Engineer: The target is a BFN domain-containing protein from Corynebacterium: MQSLNLLGVYPVGPEHFLCALLHAPEQDLYLPVWLSPFSGGKLAALIDDVGPLNPSIYETYLETLKDLGTQVQALRIASYYQGVFRAEVLLSTGSKVDTSMSDALLLAWTGDISLQVDPQVLRQAGIRISPADAKGLFDLDLPDNSSGAEAESVSASGDPEADRDFERLMKSLGADDLFAPDGDDEERPSQ

The starting design is a 64-residue minibinder: LPGMTAAELKAKAREYAAKYLELKEAIENGESDDYEEFLELEEMVIRYYNDDFIVAFREKEAQQ

Computed backbone of the complex, before any changes:
């Protein structure tokens, strides 16, 4: 199993859909996990420390396990297949319980619990992100001593046409009524 | 269907996102109550965006 860090939740996609960005620091690979508006919004609020007046189900789940003499040892991303991530809860008893990707992230953050990924999932779905793309899509300042500070992110791509094509692709993933994406058959052109 | 190109994934993601937004508006306006289709469209949007994002980044990396 490889360690993961949840870096944040970012509005990169279609209106109200959010991208949870995970980082495997030892491999320097990223996992982009798309979330529904409901799950993504809940995770974003949790990260921003916007607490509810009442305990969440995730707090209650963890408190209940602790009261019964067990705990969640890790949340694991166990598989990826054609756009579907699958996760599991590893209990201190050695038992495994299947859960959704969004619930795994919410549990991990709520309890400050180890988030892990199967190496095969990193091979199938792991991506590298350039400092320019990290800054442009996620507002992340990745270390890049060769290019200096990412204050040059606008000019630091080295290949402006490839970066423009990539940005157009990413905008088309988040397209709404305001943009007409180039070269596609989308049913909702900008009107 | 296995081995879709980035362009094909992009087209599918946009198709499902457009249908999702249209149905969302219809539900919010009281013109539809098809919540099961709405949840299915939501899941399809997520699935295709996961794949499209991964394929697009990997194609960009391969051109470096």

How does it sit?

Analyst: All structures and outcomes here come from comparing computed models, not from measurements. The binder docks mainly through its second helix. Its Ile46, Tyr49 and Phe53 surround target Trp34, while its Asn50 hydrogen-bonds to the backbone of target Trp34 and Gly83. Farther along, binder Ile54 and Phe57 meet a hydrophobic patch around target Ile127. Each mutant is built on the best design so far, the template.

Engineer: Should I expect Tyr49Val/Ala56Tyr to boost binding?

Analyst: No, expect a decline. Valine still touches target Pro14 and Trp34 but loses Leu173, while the new tyrosine only meets target Leu169, as alanine does. The binder also shifts. Shortening residue 49 may cost useful packing, though neither substitution is isolated.

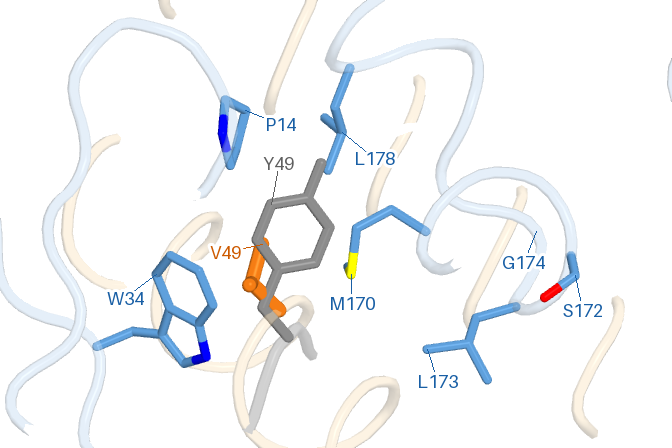
Tyr49Val beside target Pro14, Trp34 and Leu173, with the old side chain gray, the new one orange and target residues blue. The close-ups each come from a single predicted structure, whose polar contacts are dashed; the text follows the consensus of the predictions, so the two can differ.

Engineer: What is the expected affinity change for Ala18Tyr?

Analyst: A large predicted decrease. This first-helix alanine makes no consistent target contact, and the mutant cannot be placed reliably. The ring may be too bulky here, but the contacts offer no explanation.

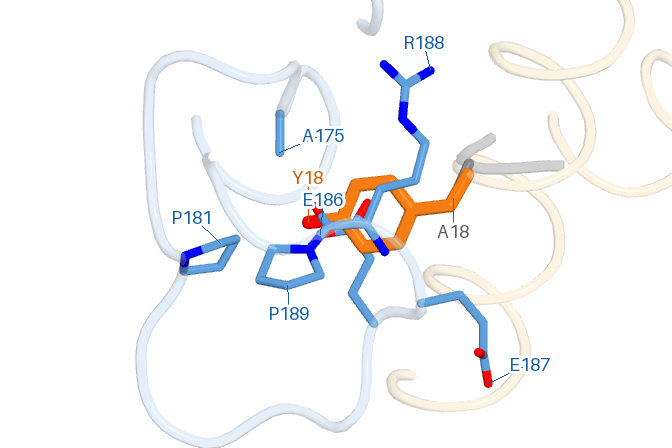
Ala18Tyr overlaid on the template's pose, near target Ala175 and Pro181.

Engineer: Does Leu1Asn/Glu61Asn bind less or more avidly than the template?

Analyst: More avidly, by prediction, so it becomes the template. Binder residue 61, late in the second helix, trades a salt bridge with target Arg128 for a hydrogen bond to its backbone, which may suit a short amide. The binder's previously free first residue meets target Gln82, and the pose shifts. Either substitution could be responsible.

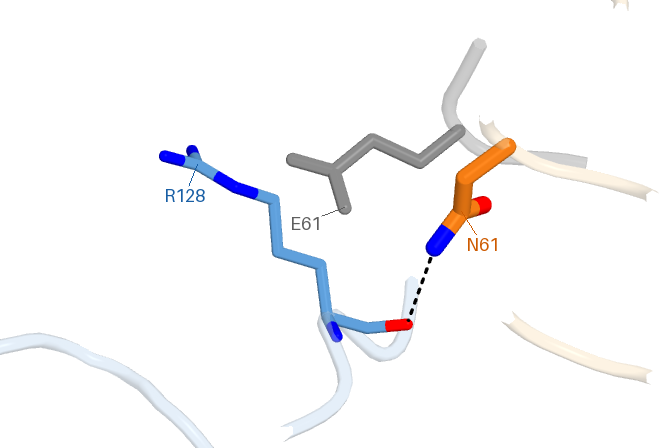
Glu61Asn beside target Arg128.

Engineer: Is Lys10Val/Asn50Ile likely to strengthen binding?

Analyst: No, expect a steep decline. In the template, the first-helix lysine touches target Gly174, and the asparagine bonds to the backbone of target Trp34 and Gly83. Isoleucine's side chain cannot make those bonds, a plausible cause, but this double mutant has no dependable pose to inspect.

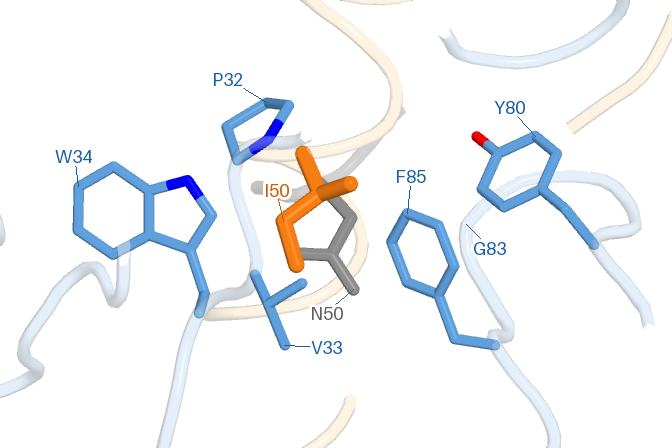
Asn50Ile overlaid on the template's pose, near target Trp34, Gly83 and Phe85.

Engineer: How should affinity change with Glu42Asn/Phe57Val?

Analyst: It is predicted to fall sharply. Glutamate rests against target Phe17 and Ser36, which asparagine only grazes. Valine keeps target Ile127 but loses phenylalanine's reach to Ile129, Asp133, Leu137 and Leu173. Both replacements may be too short, despite new first-helix contacts with target Phe179.

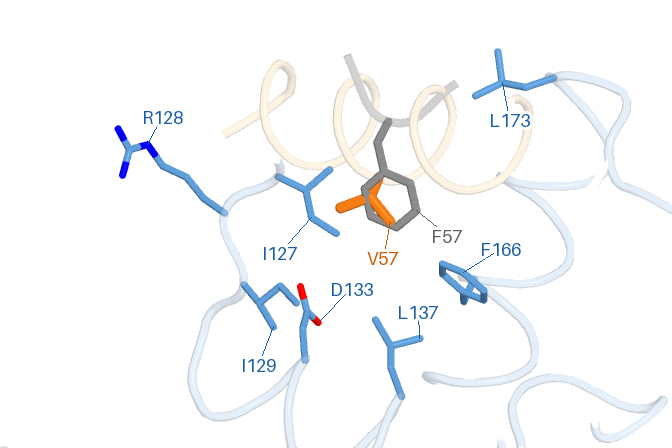
Phe57Val beside target Ile127, Ile129 and Leu137.

Engineer: Would Glu42Gln bind less or more avidly?

Analyst: More avidly in the model, and it is carried forward. Glutamine stays against target Phe17, though it loses Ser36. Removing the charge while keeping the length may suit that aromatic neighbour, but no new contact explains the gain.

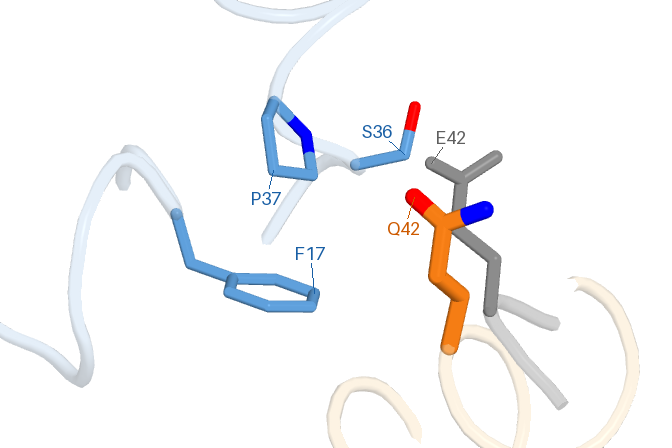
Glu42Gln beside target Phe17, Ser36 and Pro37.

Engineer: Should I expect a boost from Tyr49Phe/Phe53Ile?

Analyst: No, a large decline is likely. Binder Phe53 nestles among target Pro32, Trp34, Ile127, Phe138 and Met170, whereas isoleucine reaches only Trp34. Binder residue 49 loses its hydroxyl and its contact with target Leu173. I suspect the underfilled pocket matters more, though the effects are not separated.

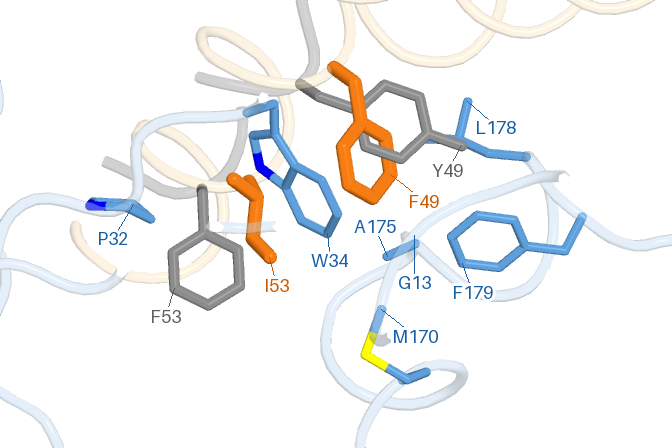
Tyr49Phe/Phe53Ile beside target Pro32, Trp34 and Met170.

Engineer: What affinity change is expected for Asp51Tyr/Gln63Thr?

Analyst: A large computed decrease. Binder Asp51 hydrogen-bonds to target Tyr80 and lies against Gln82 and Gly83, while binder Gln63, at the helix end, hardly reaches the target. Tyrosine might crowd the aspartate's site, but the mutant's placement is too uncertain to tell.

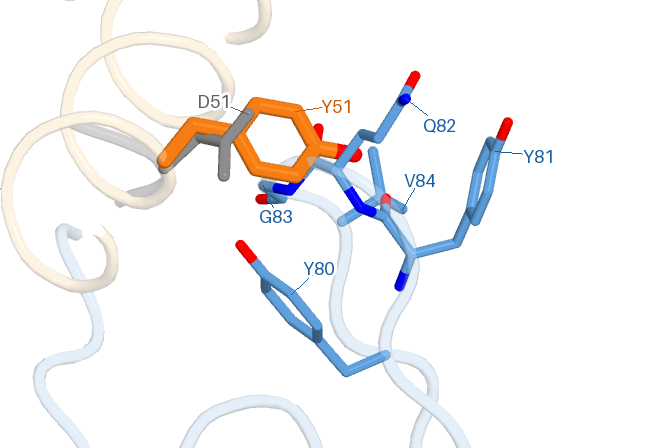
Asp51Tyr overlaid on the template's pose, near target Tyr80, Gln82 and Gly83.

Engineer: Does Phe57Tyr/Gln64Glu hold the target less or more avidly?

Analyst: Far less avidly, the prediction says. The added hydroxyl bonds to target Asp133, but the ring loses target Leu137 and Phe166, and neighbouring binder residues lose packing too. The binder's last residue stays free either way. A hydrogen bond seems poor compensation for that hydrophobic contact.

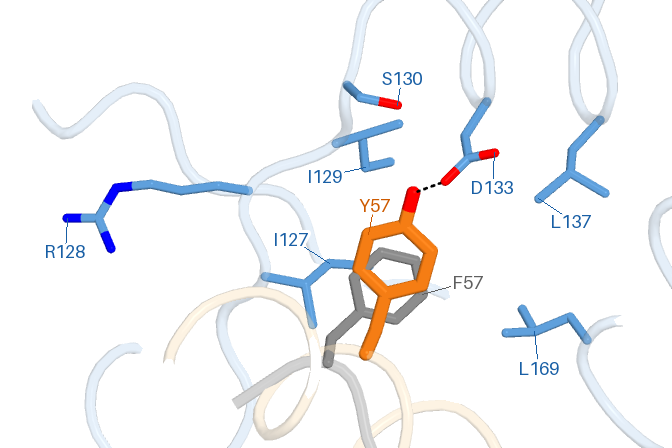
Phe57Tyr beside target Ile127, Asp133 and Leu137.

Engineer: Should Ile54Arg/Arg58Gln improve binding?

Analyst: No, expect a major decline. Arginine at binder position 54 bonds to target Tyr80 but gives up isoleucine's contacts with Pro32, Phe85 and Ile127. Binder residue 58 swaps backbone bonds with target Arg123 and Gly126 for bonding to Gln124. A charge probably suits the greasy site poorly, though both substitutions may contribute.

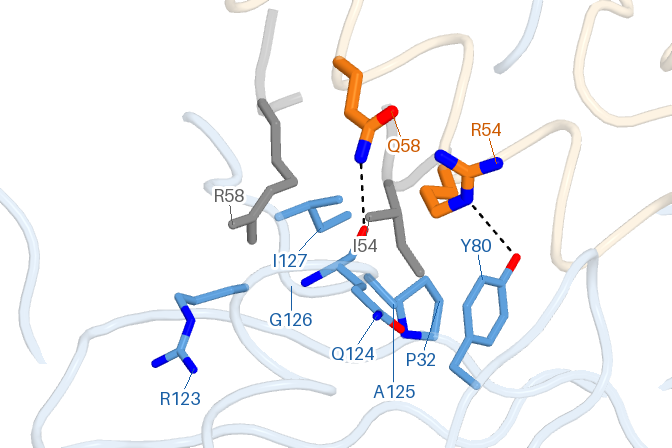
Ile54Arg/Arg58Gln beside target Tyr80, Gln124 and Ile127.

Engineer: What is the expected affinity change for Leu21Val/Ile54Leu?

Analyst: A steep predicted drop. Leucine at binder position 54 keeps target Tyr80 and Ala125 but misses Pro32, Phe85 and Ile127, suggesting that branching matters as well as hydrophobicity. The first-helix valine makes firmer contact with target Glu15, and its share in the result is unknown.

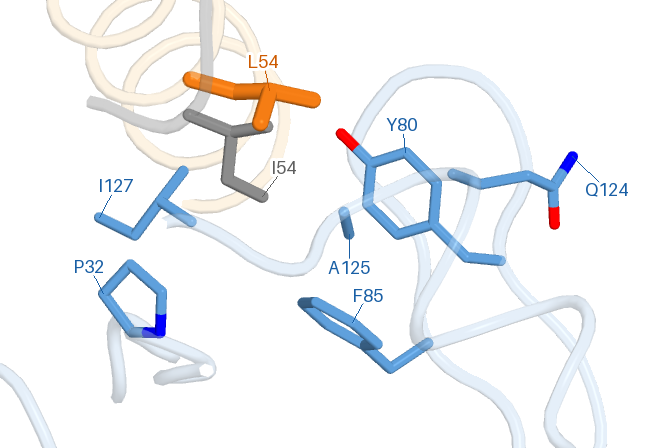
Ile54Leu beside target Pro32, Tyr80 and Ile127.

Engineer: Would Asp52Tyr/Phe57Met bind less or more avidly than the template?

Analyst: More avidly, as modelled, making it the new template. Aspartate only brushes target Leu173, whereas tyrosine bonds to its backbone and lies against Ala175, Leu178 and Phe179. Methionine keeps target Ile127 and adds Leu173, losing phenylalanine's other contacts. Binder Arg14 also gains a salt bridge with target Asp177. Engaging this target loop may drive the gain, but neither substitution is seen alone.

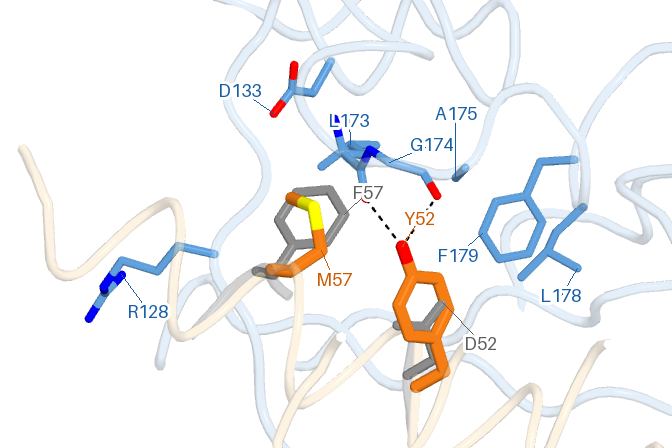
Asp52Tyr/Phe57Met beside target Leu173, Leu178 and Phe179.

Engineer: Can I expect tighter binding from Ile46Leu/Asn50Leu?

Analyst: No, expect it to be much weaker. Binder residue 46 loses target Ser36. Leucine at 50 adds contacts with target Pro32, Trp34 and Tyr80 but forfeits asparagine's hydrogen bonds. Burying the target's backbone without a polar partner may outweigh the extra packing.

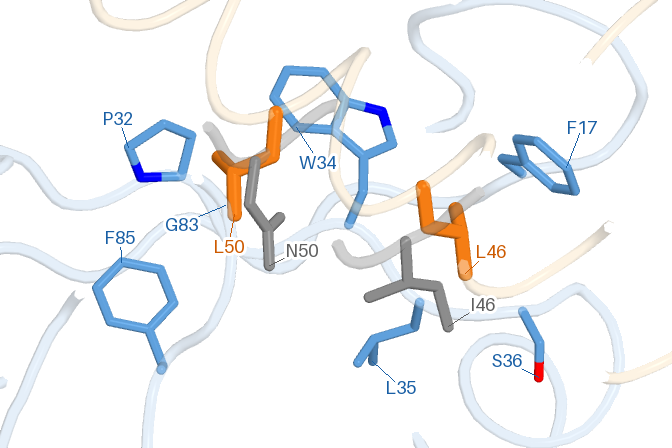
Ile46Leu/Asn50Leu beside target Trp34, Ser36 and Gly83.

Engineer: What should Asn1Phe/Asn50Asp do to affinity?

Analyst: A large decrease is predicted. Phenylalanine meets target Gln82 more fully, but aspartate merely touches target Trp34, without the backbone bonds there and at Gly83, and the binder shifts. Aspartate matches asparagine in size but lacks its hydrogen-bond donor, which may be the essential feature.

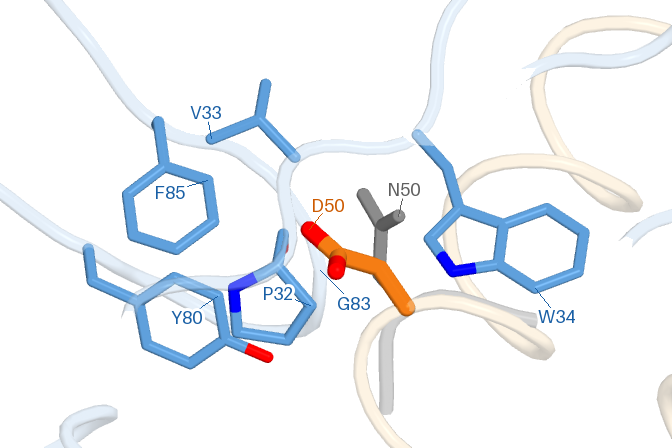
Asn50Asp near target Trp34 and Gly83, with the template overlaid on the mutant's pose.

Engineer: Does Ile46Glu/Ile54Leu bind less or more avidly?

Analyst: Much less avidly, by prediction. Glutamate hydrogen-bonds to target Ser36 but loses isoleucine's contact with Trp34, and leucine again misses target Pro32 and Ile127. Since Ile54Leu also appears in another much poorer mutant, glutamate cannot be singled out.

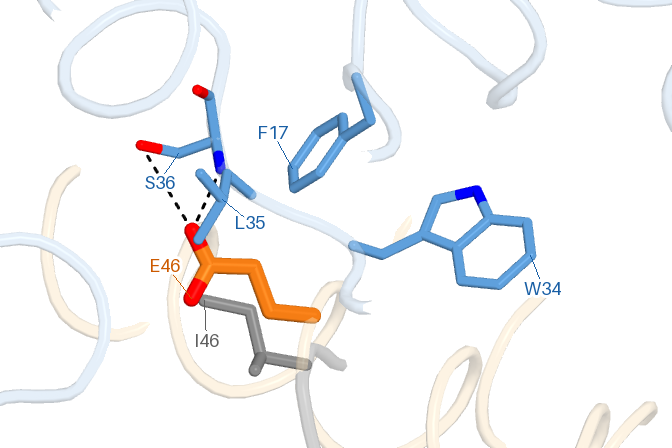
Ile46Glu beside target Phe17, Trp34 and Ser36.

Engineer: Which design comes out best overall?

Analyst: The one carrying Leu1Asn/Glu42Gln/Asp52Tyr/Phe57Met/Glu61Asn, predicted to bind far better than the start, with a confidently modelled interface: NPGMTAAELKAKAREYAAKYLELKEAIENGESDDYEEFLELQEMVIRYYNDYFIVAMREKNAQQ

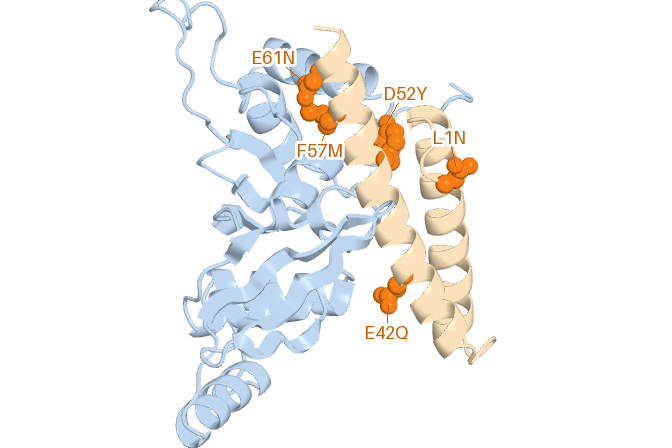
The final complex, with the target pale blue, the binder pale orange and substituted side chains as orange spheres.

Engineer: What does this target want from a binder?

Analyst: The predictions favor a helix with a polar anchor amid closely fitted hydrophobic side chains, though paired substitutions leave most individual roles inferred. The anchor is binder Asn50, whose amide bonds to the backbone of target Trp34 and Gly83. Around it, the favored binder has isoleucines at 46 and 54, aromatic rings at 49 and 53, and Asp51 bonding to target Tyr80.

Toward the edges, the models prefer neutral Gln42 against target Phe17, Asn61 at the backbone of target Arg128, and Tyr52 paired with Met57 around target Leu173 and the loop beyond it.

They argue against losing the binder's amide at 50, shrinking 49 or 53, reshaping or charging 54, placing valine or tyrosine at 57, and adding tyrosine at 18 or 51. Extra contacts do not appear to pay when they cost the central packing or backbone hydrogen bonds.